Designing a minibinder against a Streptococcus uberis DUF1366 protein

A phenylalanine near the end of the target chain offers its ring to a binder, at the edge of a largely hydrophobic helical surface. The target is a DUF1366 domain-containing protein from Streptococcus uberis, possibly a single domain of it, and the binder has 66 residues in three helices. All structures and binding effects here come from computation, not experiment.

Target sequence: MINNLKLEWGDKSLDYLNGEPFRTRVVLKNEDGAYYPVFFDVDAINKPDSELLQMALDINYQKNASGRAEDERFNLLGTKIAEVDQAIENSKTQSATSQKALMDVVFLFYSKGLLSDEDMASFTLA

Starting design: SAMMRLRRKVSSMSSLLDLLELTYRILSVVAARLKERAKTSSEAREERRIVLKYRAKFKRKIKAEQ

That phenylalanine is the target's Phe123, which lies against binder helices 1 and 2. Helix 3 runs along a more charged stretch that includes the target's Glu72, Asp85 and Glu89. Each design below changes the best design so far and is compared with it.

What happens when binder helix 2 takes both Leu16Val and Ile26Trp?

Prediction: The pair is strongly deleterious, and the starting design stays. Leu16 originally touches the target's Ile88 and Thr93, and Ile26 its Val106, Phe109 and Phe123. The variant has no reliably modelled pose. Tryptophan may crowd the interface or valine may fall short, but the effects cannot be separated.

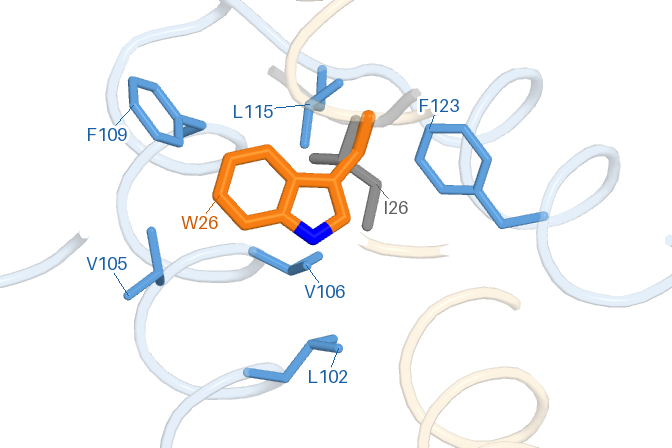
Ile26Trp near target Val106, Phe109 and Phe123, with the old side chain gray, the new one orange and target residues blue. Each close-up shows one of several predicted models, with close polar atoms joined by dashes; the text follows the consensus of the predictions, so the two can differ.

How does Val10Leu in binder helix 1 affect binding?

Prediction: Binding is improved, and the change is kept. Both side chains meet the target's Gln99, Leu102 and Met103. The hydrogen bond from the binder backbone to target Gln99 persists, and another forms to Gln94. Leucine may fill this patch more fully, though neighbouring contacts are both gained and lost.

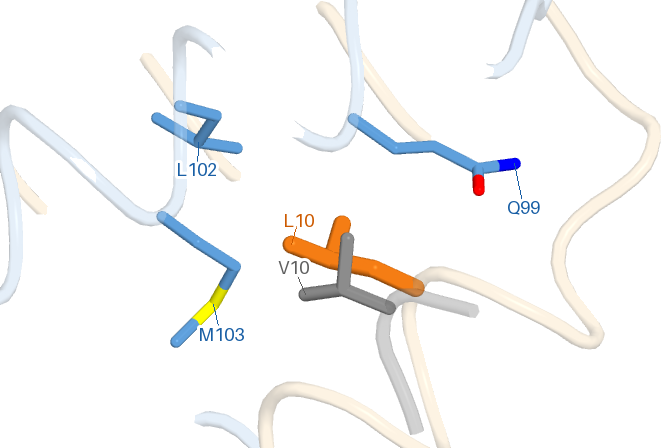
Val10Leu with target Gln99, Leu102 and Met103.

What follows from Leu19Phe in binder helix 2 with Glu47Asp in helix 3?

Prediction: Together they are beneficial, and both carry forward. Leu19 touches the target's Ile88 and Gln94, while the ring also reaches Val84, Ser98, Gln99 and Leu102, apparently filling spare room. Asp47 retains glutamate's contact with target Leu77 and salt bridge to Lys112, and adds a hydrogen bond to Asn75. Either change could contribute.

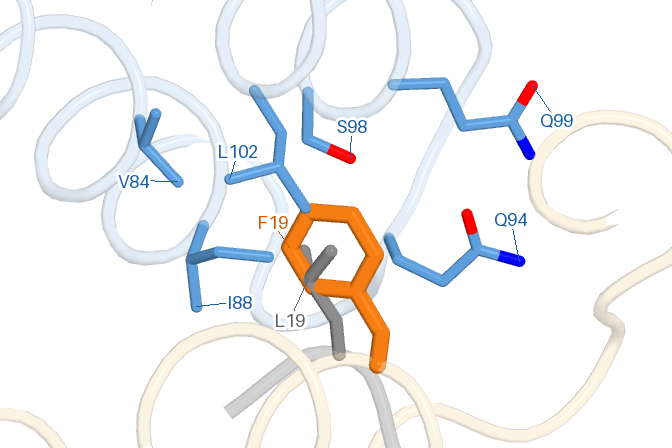
Leu19Phe among target Val84, Ile88, Gln94, Ser98, Gln99 and Leu102.

How does the binder respond to Leu6Tyr in helix 1 plus Asp47Ser?

Prediction: Binding is greatly reduced, so both are dropped. Tyrosine keeps leucine's contacts with the target's Met103, Val106 and Met120 but loses Phe123 and Thr124. Serine gives up the links to target Asn75 and Lys112 and only grazes Leu77. A poorly fitting ring, the missing charge or both may be responsible.

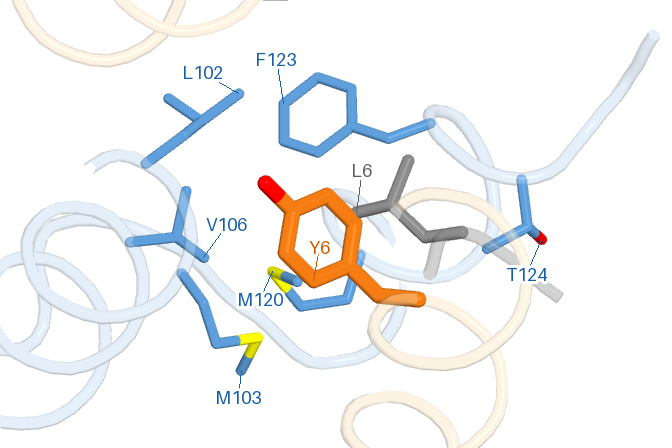
Leu6Tyr with target Met103, Val106, Met120, Phe123 and Thr124.

What is the effect of shortening two binder leucines, with Leu6Ala and Leu16Val?

Prediction: The effect is strongly deleterious, and neither is kept. Leu6 normally nestles among the target's Met103, Val106, Met120 and Phe123, and Leu16 against Ile88, Thr93 and Gln94. No dependable pose emerges for the variant. Lost hydrophobic surface is a plausible cause. Leu16Val is shared with the first design, making it suspect, but it is not isolated.

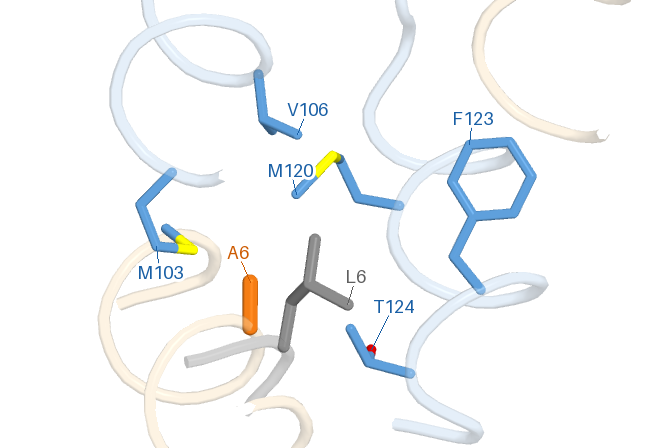
Leu6Ala with target Met103, Val106, Met120, Phe123 and Thr124.

What does Arg7Leu in binder helix 1 do alongside Phe19Leu?

Prediction: Binding is sharply reduced, and the pair is discarded. Position 7 touches the target's Met103 with either side chain. Leu19, however, retreats to target Ile88 and Gln94, giving up Val84, Ser98, Gln99 and Leu102. That makes removal of the ring the likelier cause, although losing arginine's charge could also matter.

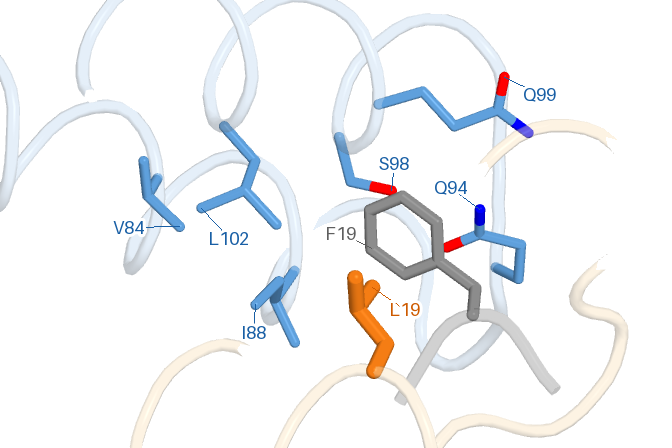
Phe19Leu among target Val84, Ile88, Gln94, Ser98, Gln99 and Leu102.

How do Glu46Leu and Arg49His in binder helix 3 fare?

Prediction: They are neutral together and are not adopted. Position 46 trades contact with the target's Tyr61 for Ala69. Arg49 only brushes target Glu72, and histidine finds no lasting partner. These positions seem peripheral to the interface.

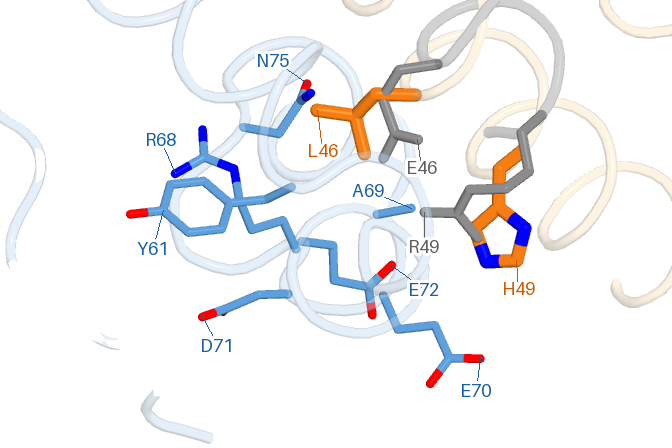
Glu46Leu and Arg49His near target Tyr61, Ala69 and Glu72.

What comes of Ser14Asp, in the binder's first loop, with Phe58Asp in helix 3?

Prediction: Binding is greatly reduced, so the best design so far stands. Ser14 has only a glancing contact with the target's Gln94, whereas Phe58 rests against Val84 and Asp85. The variant cannot be placed with confidence. Swapping a ring for a negative charge beside target Asp85 could cost packing and cause repulsion, though Ser14Asp may share the blame.

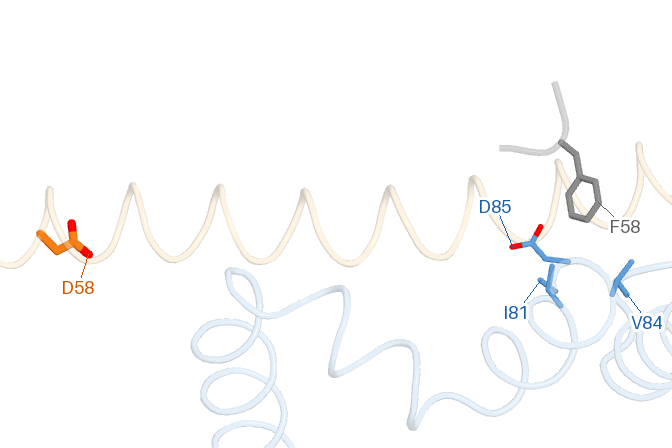
Phe58Asp near target Ile81, Val84 and Asp85, with the variant laid onto the earlier design's pose.

What happens when Leu10Val restores the binder's original valine while helix 2 takes Thr23Ile?

Prediction: The combination is beneficial and becomes the best design so far. Val10 keeps the same target partners as leucine, Gln99, Leu102 and Met103. Thr23 hardly reaches target Leu102, but isoleucine settles against it, pairing two hydrophobic side chains. Binder Lys9 also gains hydrogen bonds to the backbone of target Thr124 and Ala126. Since leucine was earlier preferred at position 10, Ile23 is a tempting explanation, but it is not tested alone and that preference may have shifted since Phe19 arrived.

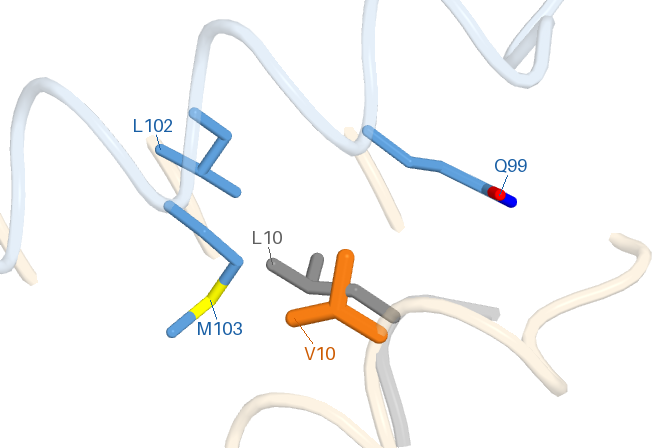
Leu10Val with target Gln99, Leu102 and Met103.

What do Arg25Trp and Arg37Phe do in binder helix 2?

Prediction: Binding is essentially unchanged, and the arginines stay. Trp25 still touches the target's Phe123 but loses the hydrogen bond to the Ser122 backbone. Phe37 replaces hydrogen bonds to the backbone of target Lys112 and Gly113 with contact to Leu114. Aromatic packing may offset the lost bonds, or those bonds may contribute little.

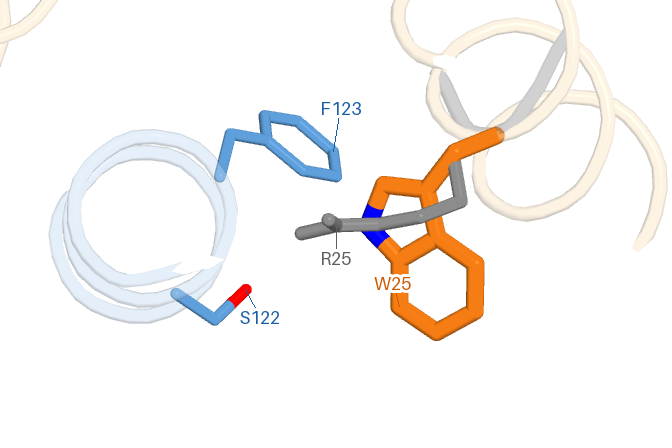
Arg25Trp beside target Ser122 and Phe123, with the old binder laid onto the new pose.

Does Met13Val in the binder's first loop make a difference?

Prediction: It is neutral and is set aside. Methionine skims the target's Gln94 and Gln99, and valine only Gln94. Contacts shift elsewhere, but this side chain appears to contribute little directly.

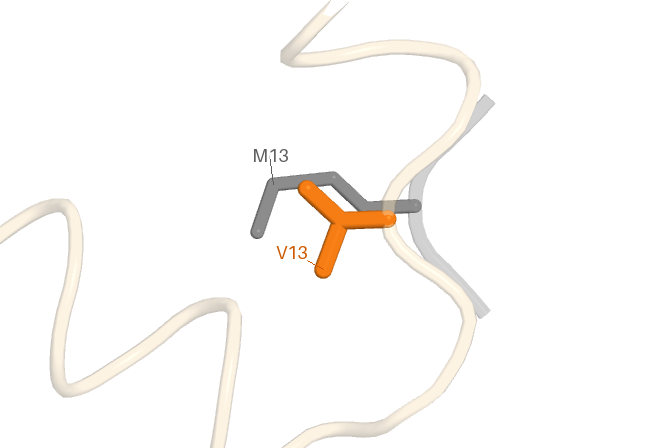
Met13Val, with no target residue close enough to be drawn.

How does binder helix 2 fare with Phe19Leu and Leu22Phe together?

Prediction: This exchange is highly deleterious and is not retained. Phe22 keeps leucine's contact with the target's Phe123 and adds Leu102. Leu19 holds only target Ile88, losing Gln94, Ser98, Gln99 and Leu102. Both designs that remove Phe19 show large predicted losses, suggesting that the ring matters at this particular position, though each includes another change.

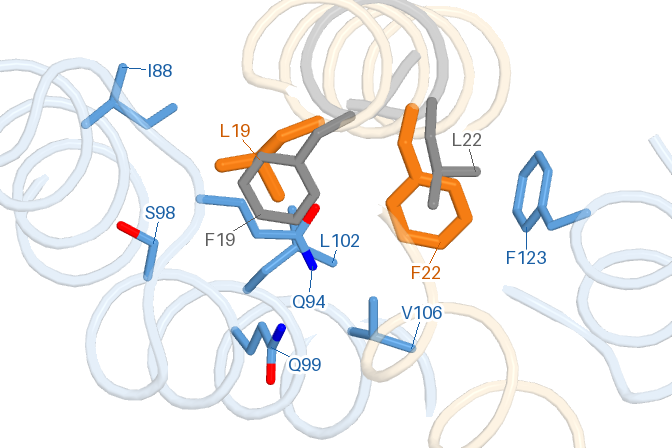
Phe19Leu and Leu22Phe with target Ile88, Gln94, Ser98, Gln99, Leu102 and Phe123.

What does Leu6Glu do on its own in binder helix 1?

Prediction: Binding is greatly reduced, and leucine stays. Its contacts with the target's Met103, Val106, Met120 and Phe123 disappear, and glutamate makes no stable replacements. Binder Met3 also loses target Val106 and Phe107. Burying a charge in this hydrophobic patch is probably costly. The paired tyrosine and alanine designs are consistent with a need for size as well as nonpolar character.

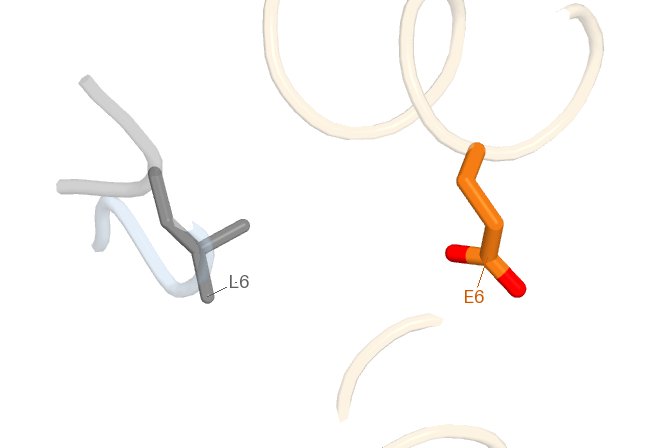
Leu6Glu, with the old binder laid onto the new pose and no target residue close enough to be drawn.

What is the result of Ile50Tyr in binder helix 3?

Prediction: Binding is about unchanged, so isoleucine remains. Tyrosine keeps contact with the target's Asn75 and exchanges Glu72 for Gly78. This polar edge seems to have room for a ring without rewarding it.

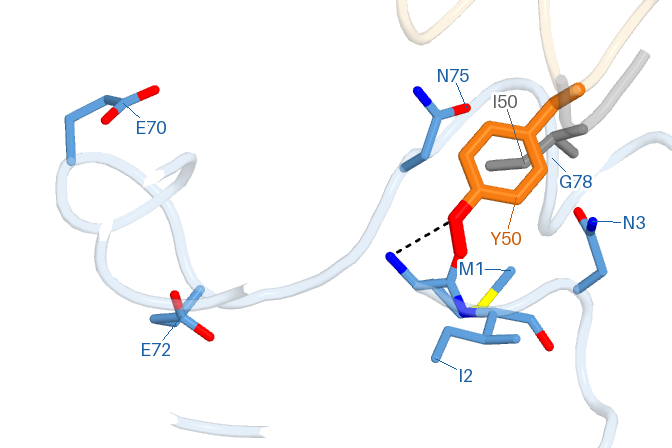
Ile50Tyr near target Glu72, Asn75 and Gly78.

How does Leu34Met in binder helix 2 compare?

Prediction: The change is neutral and is not carried forward. Both hydrophobic side chains lie against the target's Leu114. The salt bridges from binder Glu43 and Asp47 to target Lys112 vanish with no clear predicted cost, which cautions against treating them as essential.

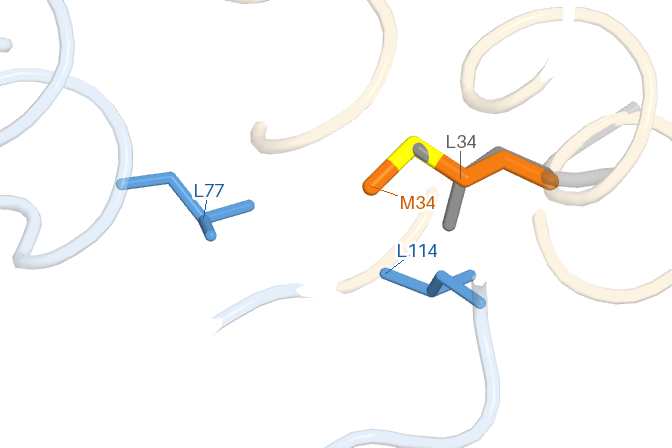
Leu34Met near target Leu77 and Leu114, with the old binder laid onto the new pose.

What does Ser11Arg in binder helix 1 bring?

Prediction: Binding is effectively unchanged, and serine stays. Either residue makes only marginal contact with the target's Gln99, so the added length and charge seem to find no useful partner.

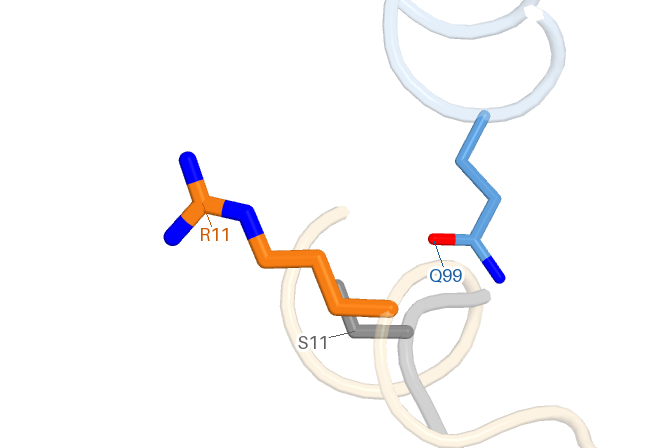
Ser11Arg beside target Gln99.

The best design overall is the one produced by Leu10Val and Thr23Ile. It differs from the start by Leu19Phe, Thr23Ile and Glu47Asp, has a confidently modelled interface, and its predicted binding is greatly improved over the starting design.

Final design: SAMMRLRRKVSSMSSLLDFLELIYRILSVVAARLKERAKTSSEAREDRRIVLKYRAKFKRKIKAEQ

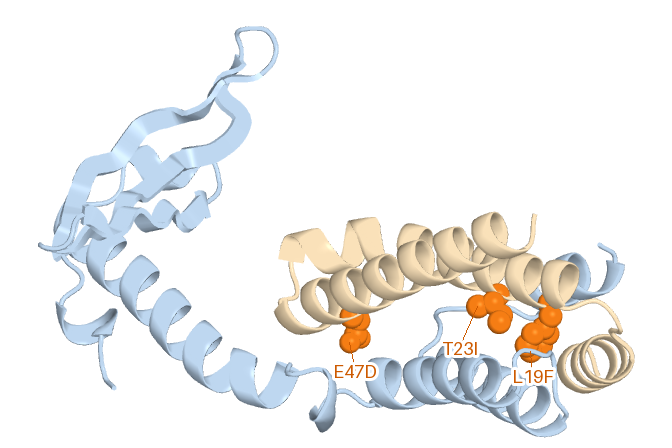
The final complex, with the target pale blue, the binder pale orange and side chains that differ from the start as orange spheres.

For this target, the predictions favor a well-fitted hydrophobic centre. Binder position 6 is best served by leucine against the target's Met103, Val106, Met120 and Phe123, and position 19 by phenylalanine between target Ile88 and Leu102. Isoleucine at 23 and valine or leucine at 10 complete the cover of target Leu102. Binder Leu16, Ile26 and Phe58 are worth keeping, though the evidence comes only from paired changes.

Around this centre, the modelled complex has binder Lys9 bonding to the target's terminal backbone, Asp47 meeting target Asn75 and Lys112, and Lys57 and Lys61 pairing with target Asp85. The individual value of these polar contacts is unsettled. Binder positions 11, 13, 25, 34, 37, 46, 49 and 50 tolerate the changes tried without a predicted gain. The predictions argue most clearly against a negative charge at position 6, and more tentatively against one at 58, smaller side chains at 6, 16 or 19, and bulky rings at 6 or 26.